Biochemist: The target is a MarR family winged helix-turn-helix transcriptional regulator from Methanobacterium petrolearium.

Target sequence: MNLTEGQVPCLVALSKKEQLTQDDLAKMFHIDKGTIARSIQKLEDKKLVQRVQDPVNRRRYRLSLTEKGEKIIPEILNAEKKWEDTIFKNFSPEEHSLLVEGVEALAKNSLDISKK

Starting minibinder: SVKEMFFRFIEELIKNPNMTLEEKKEAFKEFGKELGEELGEESEEYKESMKIVKFLEYKLVIFFVEFNQ

Folding the sequences together gives this model.
Amino acid sequence: MNLTEGQVPCLVALSKKEQLTQDDLAKMFHIDKGTIARSIQKLEDKKLVQRVQDPVNRRRYRLSLTEKGEKIIPEILNAEKKWEDTIFKNFSPEEHSLLVEGVEALAKNSLDISKK
Amino acid sequence: SVKEMFFRFIEELIKNPNMTLEEKKEAFKEFGKELGEELGEESEEYKESMKIVKFLEYKLVIFFVEFNQ
Repeated sequence: MNLTEGQVPCLVALSKKEQLTQDDLAKMFHIDKGTIARSIQKLEDKKLVQRVQDPVNRRRYRLSLTEKGEKIIPEILNAEKKWEDTIFKNFSPEEHSLLVEGVEALAKNSLDISKK
Repeated sequence: SVKEMFFRFIEELIKNPNMTLEEKKEAFKEFGKELGEELGEESEEYKESMKIVKFLEYKLVIFFVEFNQ
């Protein structure tokens, strides 16, 4: 599958939560809105992502995976795992797990603060 | 060591619960600068370490998405 590194984060994020907007993705990844828009357009052209009109605000679109998009997620996650193992090769499995678990805890704390 | 720098960085952020996602991402950027100062931005060790920094920052966002209602 010929996906750029900028497209993979969007696909993975959409696999975790539907109804994200382009603005949500731009904020969360701290990426320019134009760059996100181009990445989403390429994913739409590949029929991996679709736009769904927001029922509350008809001028806004929510993003979701298509059936084709959903079917490639396991392949993407497998490639991500191989990359992860490669970049952590000098860390023990325990050290690797501690760092990732620490980041998971950071995200939980961010969620609490973001709601306030 | 580089490993110690990573663990210290993560542990320090965990101890500060009053940070937004954006502030934590800025902290990752500052940590990258610290690695560059310590290792030299042209070194292979720095380049390999930054792959880890970027991966962990990516995971921060993915976990945030997963937990956000």

Structural biologist: All structures and outcomes here are computed, not measured by experiment.

Biochemist: In binder helix 3, V65 rests against target M28. Is V to L at position 65 worth keeping?

Structural biologist: Yes, predicted binding improves, so this becomes the baseline. Leucine keeps M28 and adds target A13, K17 and L20, probably filling space that valine is too short to reach.

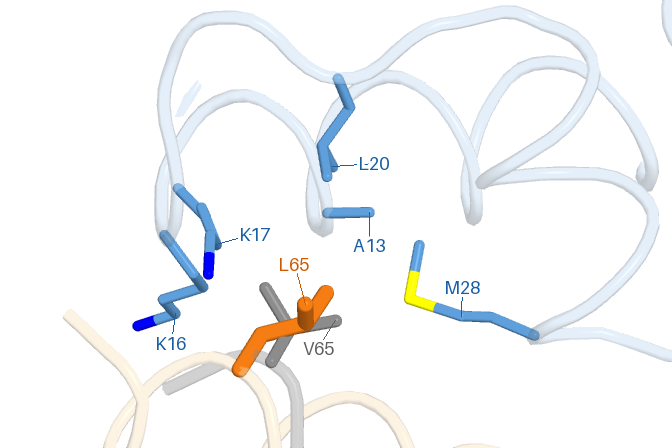
V to L at position 65 beside target A13, K17, L20 and M28, with the old side chain gray, the new orange and target residues blue. Each close-up shows one of several predicted models, with close polar atoms joined by dashes; some don't hold up in repeat predictions, and the text doesn't count them.

Biochemist: Binder I52, also in helix 3, meets target I87, F88 and F91. Does I to F at position 52 gain binding?

Structural biologist: No, it loses predicted binding. The partners are unchanged, but binder F6 leaves target L99. Perhaps the rigid ring shifts the fit.

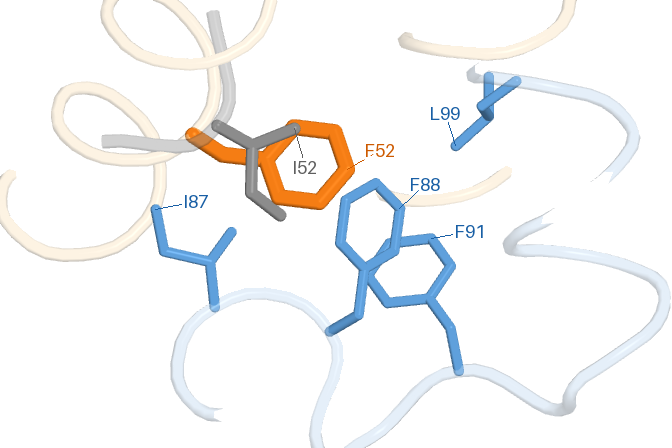
I to F at position 52 beside target I87, F88 and F91.

Biochemist: In binder helix 1, F7 covers target E95, L98 and L99. How does F to I at position 7 change binding?

Structural biologist: It leaves modelled binding as is. Isoleucine keeps only L98, but binder I10 and L56 pick up L99, possibly compensating.

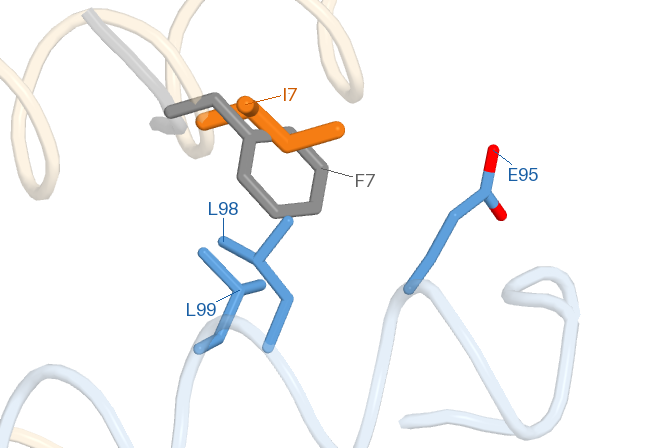
F to I at position 7 beside target E95, L98 and L99.

Biochemist: In helix 3, binder F55 touches target E80, E84, I87 and F88, while L56 touches F88 and V103. How does F to M at position 55 with L to I at position 56 fare?

Structural biologist: About equally, by prediction. Methionine retains E84 and I87, and isoleucine retains V103. These greasy replacements seem adequate despite losing F88.

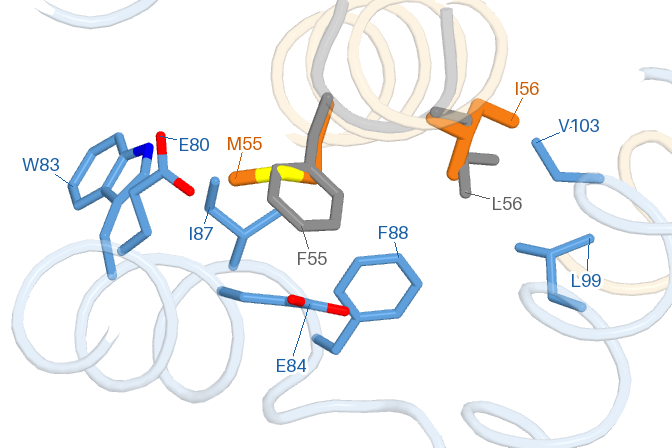
F to M at position 55 and L to I at position 56 beside target E84, I87, F88 and V103.

Biochemist: Late in helix 3, binder F67 lies against target E104, A107, K108 and L111. Is F to Y at position 67 worth adopting?

Structural biologist: Not especially; predicted binding barely changes. Tyrosine hydrogen-bonds to E104 but gives up A107 and L111, apparently an even trade.

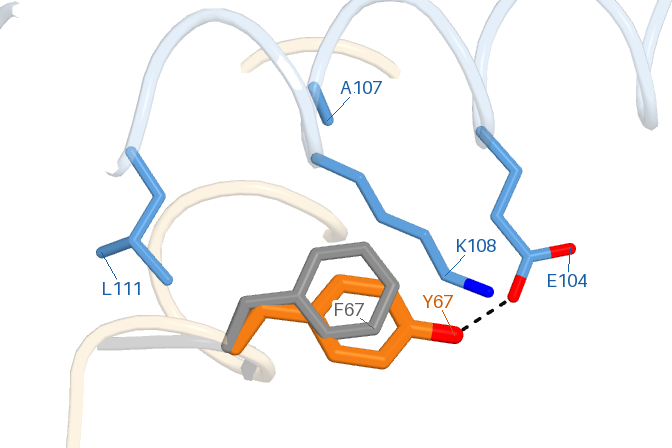
F to Y at position 67 beside target E104 and K108.

Biochemist: In helix 2, binder K24 touches target L106 and hydrogen-bonds to its backbone and to S110. Binder K25 touches target H30 and bonds to the K27 and M28 backbone. Does K to Q at position 24 with K to M at position 25 gain binding?

Structural biologist: Yes, it gains predicted binding, and both mutations join the baseline. Glutamine keeps the L106 interactions but loses S110, while methionine lies against F29 and H30. Uncharged side chains may suit these largely hydrophobic surroundings, though neither mutation can take sole credit.

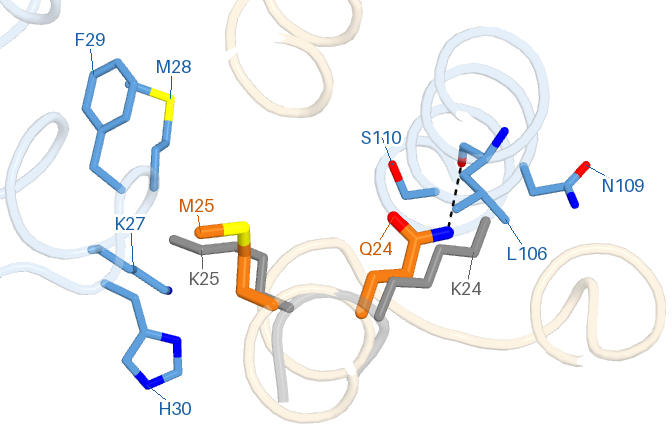
K to Q at position 24 and K to M at position 25 beside target F29, H30 and L106.

Biochemist: Binder M25 now meets target F29 and H30, and L60 in helix 3 meets V103, L106 and A107. What does M to K at position 25 with L to F at position 60 do?

Structural biologist: It erodes predicted binding. Lysine loses F29, and phenylalanine finds no new partners. The restored charge, crowding by the ring, or both could be responsible.

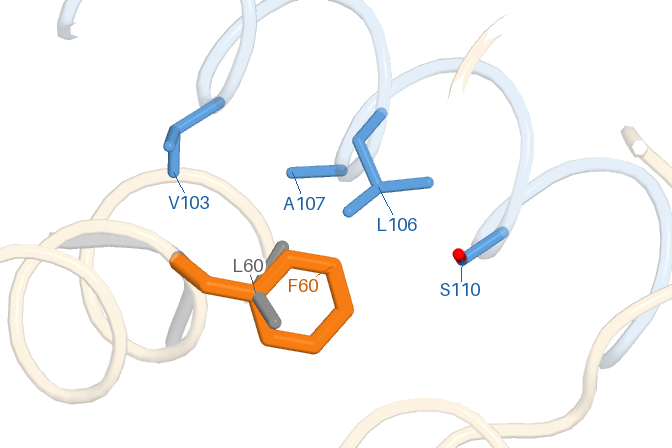
L to F at position 60 beside target V103, L106 and A107.

Biochemist: Binder K29, in helix 2, has no stable target contact. How does K to E at position 29 compare with the baseline?

Structural biologist: It is predicted to fare about equally. Glutamate hydrogen-bonds to target H30, but such an edge bond probably gains little over bonding to water.

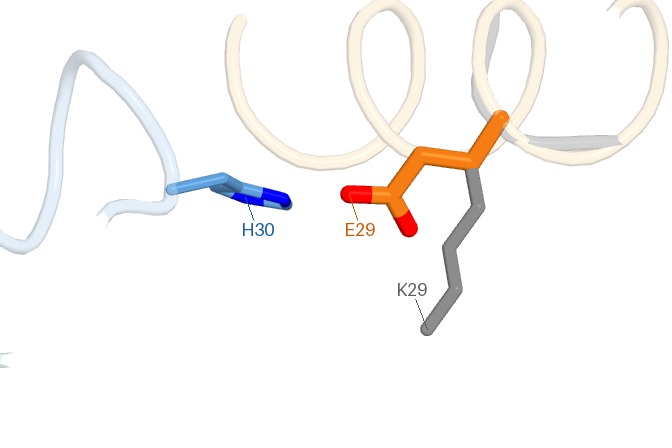
K to E at position 29 beside target H30.

Biochemist: In helix 1, binder K3 touches target F91, forms a salt bridge with E95 and hydrogen-bonds to the N90 backbone. Would you keep K to R at position 3?

Structural biologist: Not especially; computed binding hardly moves. Arginine drops the N90 bond but preserves F91 and the salt bridge, so either positive residue seems to serve.

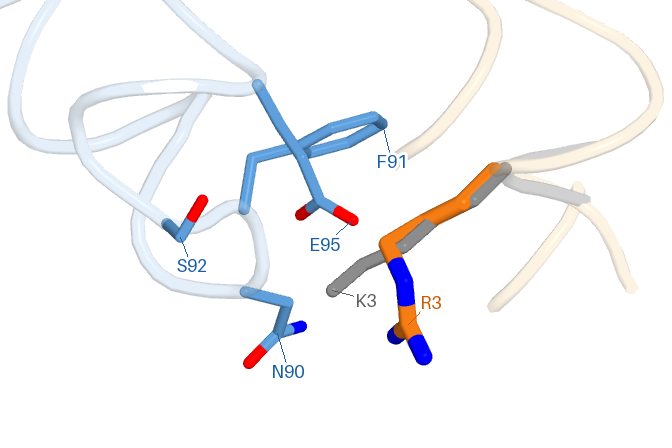
K to R at position 3 beside target N90, F91 and E95.

Biochemist: Binder F63, in helix 3, sits on target V100, V103 and E104. Is F to Y at position 63 a gain?

Structural biologist: No, it is predicted to be neutral. The ring keeps its partners, and the hydroxyl finds no target hydrogen bond.

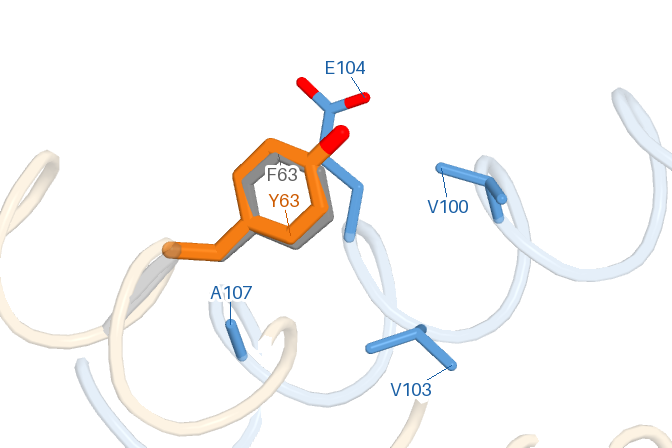
F to Y at position 63 beside target V100, V103 and E104.

Biochemist: Binder Q24 touches target L106 and bonds to its backbone. How does Q to V at position 24 affect binding?

Structural biologist: Predicted binding stays level. Valine loses the bond and only grazes L106, suggesting that bond is dispensable.

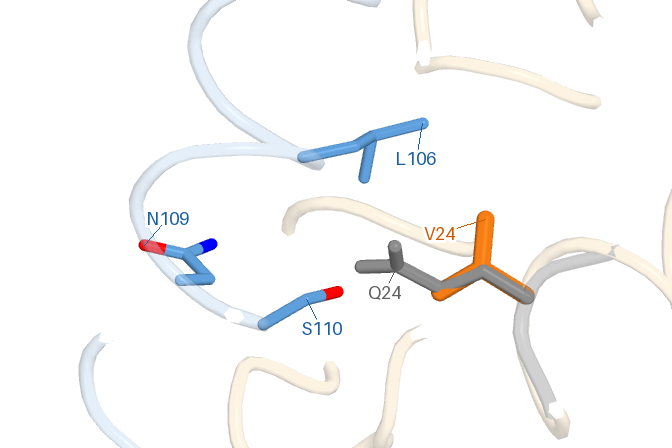
Q to V at position 24 beside target L106.

Biochemist: Binder E26, in helix 2, just brushes target H30. How does E to A at position 26 fare?

Structural biologist: About the same in the predictions. Alanine also skims H30, so the acid probably contributes little.

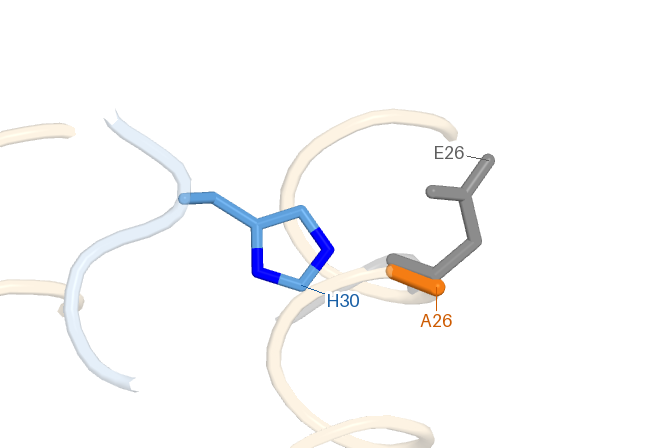
E to A at position 26 beside target H30.

Biochemist: Binder F6, in helix 1, contacts target L99, and L65 contacts A13, K17, L20 and M28. Is F to P at position 6 with L to F at position 65 worth keeping?

Structural biologist: No, predicted binding declines. Proline nearly loses L99, while phenylalanine adds target F29. Proline may disrupt the helix, or the ring may be too bulky; this design cannot separate them.

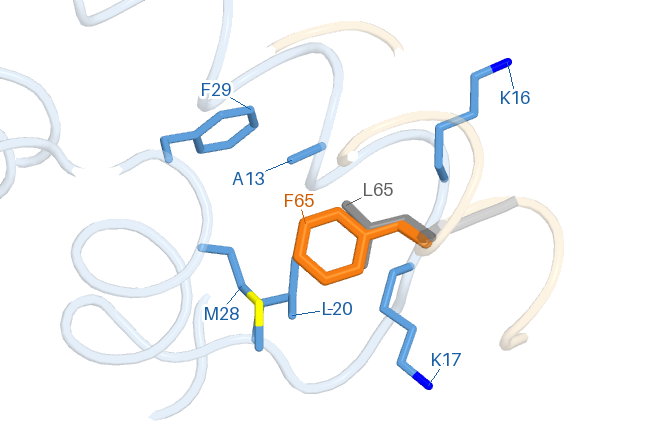
L to F at position 65 beside target A13, K17, L20, M28 and F29.

Biochemist: Binder F64, in helix 3, leans on target S110 and L111. Does F to Y at position 64 gain binding?

Structural biologist: No, modelled binding is neutral. Tyrosine keeps both and hydrogen-bonds to S114, perhaps merely replacing a bond to water.

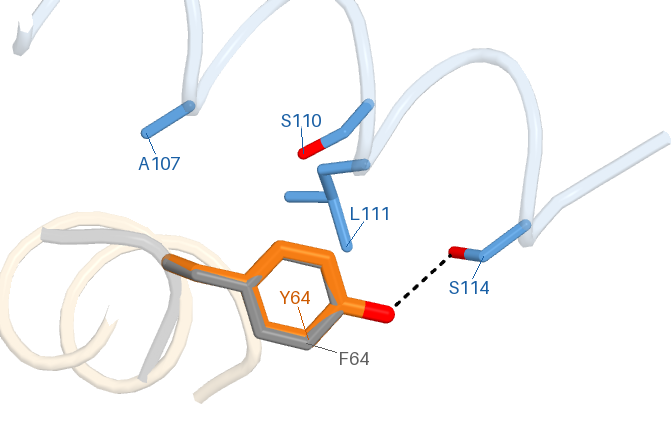
F to Y at position 64 beside target S110, L111 and S114.

Biochemist: Back to binder I52, against target I87, F88 and F91. What does I to K at position 52 do?

Structural biologist: It leaves expected binding as is. Lysine lies along F88 and F91 and hydrogen-bonds to N90 and the I87 backbone. Its flexible chain may adapt where a ring cannot.

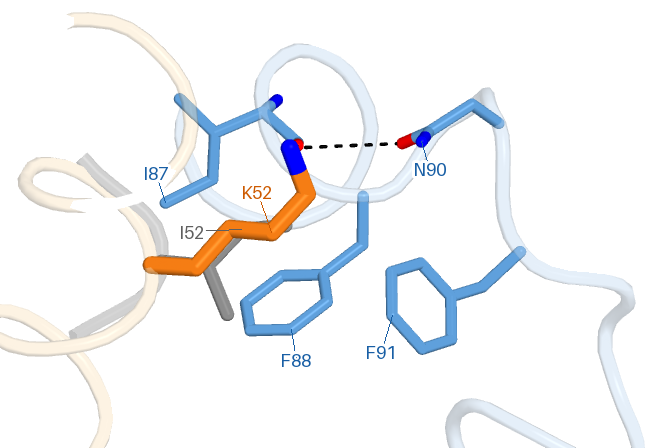
I to K at position 52 beside target I87, F88, N90 and F91.

Biochemist: Binder E22, in helix 2, grazes target K27 and H30, while F55 spans E80, E84, I87 and F88. How does E to K at position 22 with F to A at position 55 fare?

Structural biologist: Worse, by prediction. Lysine makes no lasting contact, and alanine scarcely reaches I87 and F88. I suspect the lost hydrophobic bulk, though the charge reversal could contribute.

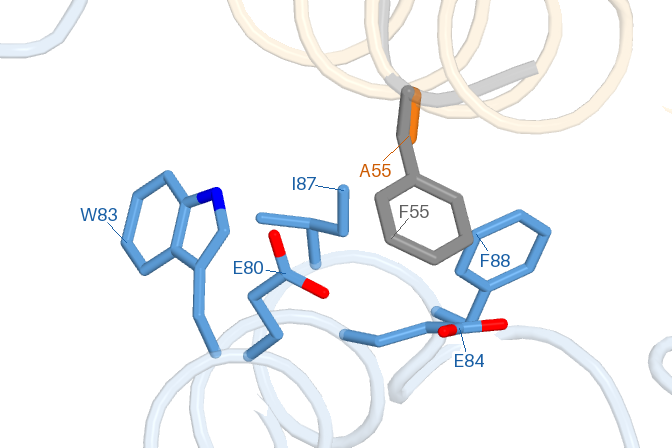
F to A at position 55 beside target E80, E84, I87 and F88.

Biochemist: Binder M25 rests on target F29 and H30. Is M to Q at position 25 worth adopting?

Structural biologist: Not especially; predicted binding barely changes. Glutamine keeps H30 and trades F29 for a hydrogen bond to the target M28 backbone, so a neutral polar residue seems acceptable.

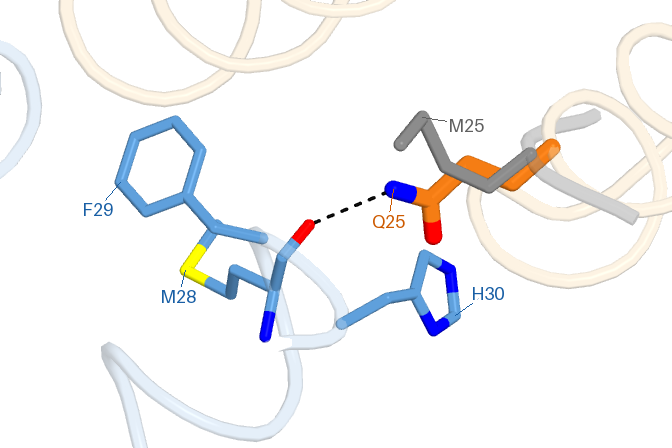
M to Q at position 25 beside target M28, F29 and H30.

Biochemist: Binder P17, in a loop, lightly touches target N109 and I113. Is P to I at position 17 a gain?

Structural biologist: No, computed binding is neutral. Isoleucine is just as marginal, probably burying little surface.

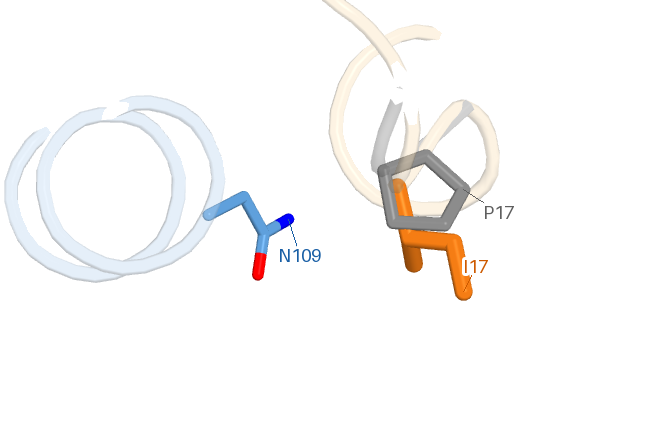
P to I at position 17 beside target N109.

Biochemist: Which design is best overall?

Structural biologist: The one with V to L at position 65, K to Q at position 24 and K to M at position 25, which has a confidently modelled interface and better predicted binding than the start: SVKEMFFRFIEELIKNPNMTLEEQMEAFKEFGKELGEELGEESEEYKESMKIVKFLEYKLVIFFLEFNQ

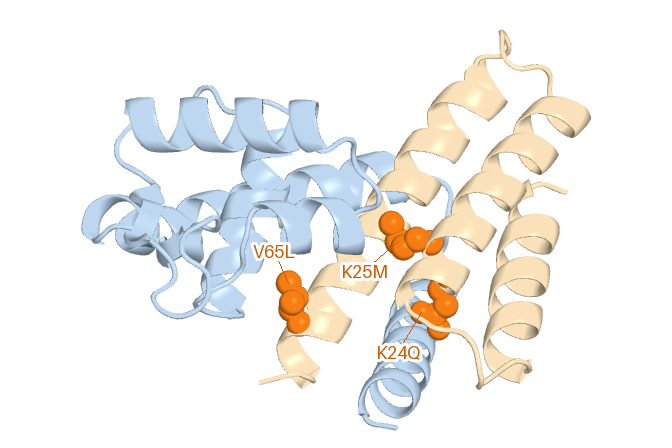
The final complex, with the target pale blue, the binder pale orange and side chains that differ from the start as orange spheres.

Biochemist: What does this target want from a binder?

Structural biologist: The predictions favor a largely hydrophobic helix 3. That means leucine at binder position 65 against target A13, L20 and M28, a large nonpolar residue at 55 against I87, leucine at 60 against V103 and L106, and phenylalanine or tyrosine at 63, 64 and 67. Helix 1 adds hydrophobic cover for target L98, L99 and L106, plus a positive residue at binder position 3 facing E95. In helix 2, the predictions favor uncharged residues at 24 and 25.

They argue against phenylalanine at binder position 52. Proline at 6, lysine at 22 or 25, alanine at 55 and phenylalanine at 60 or 65 are also suspect, though each lowers predicted binding only in a pair of mutations. Extra hydrogen bonds at the edges bring no clear predicted gain.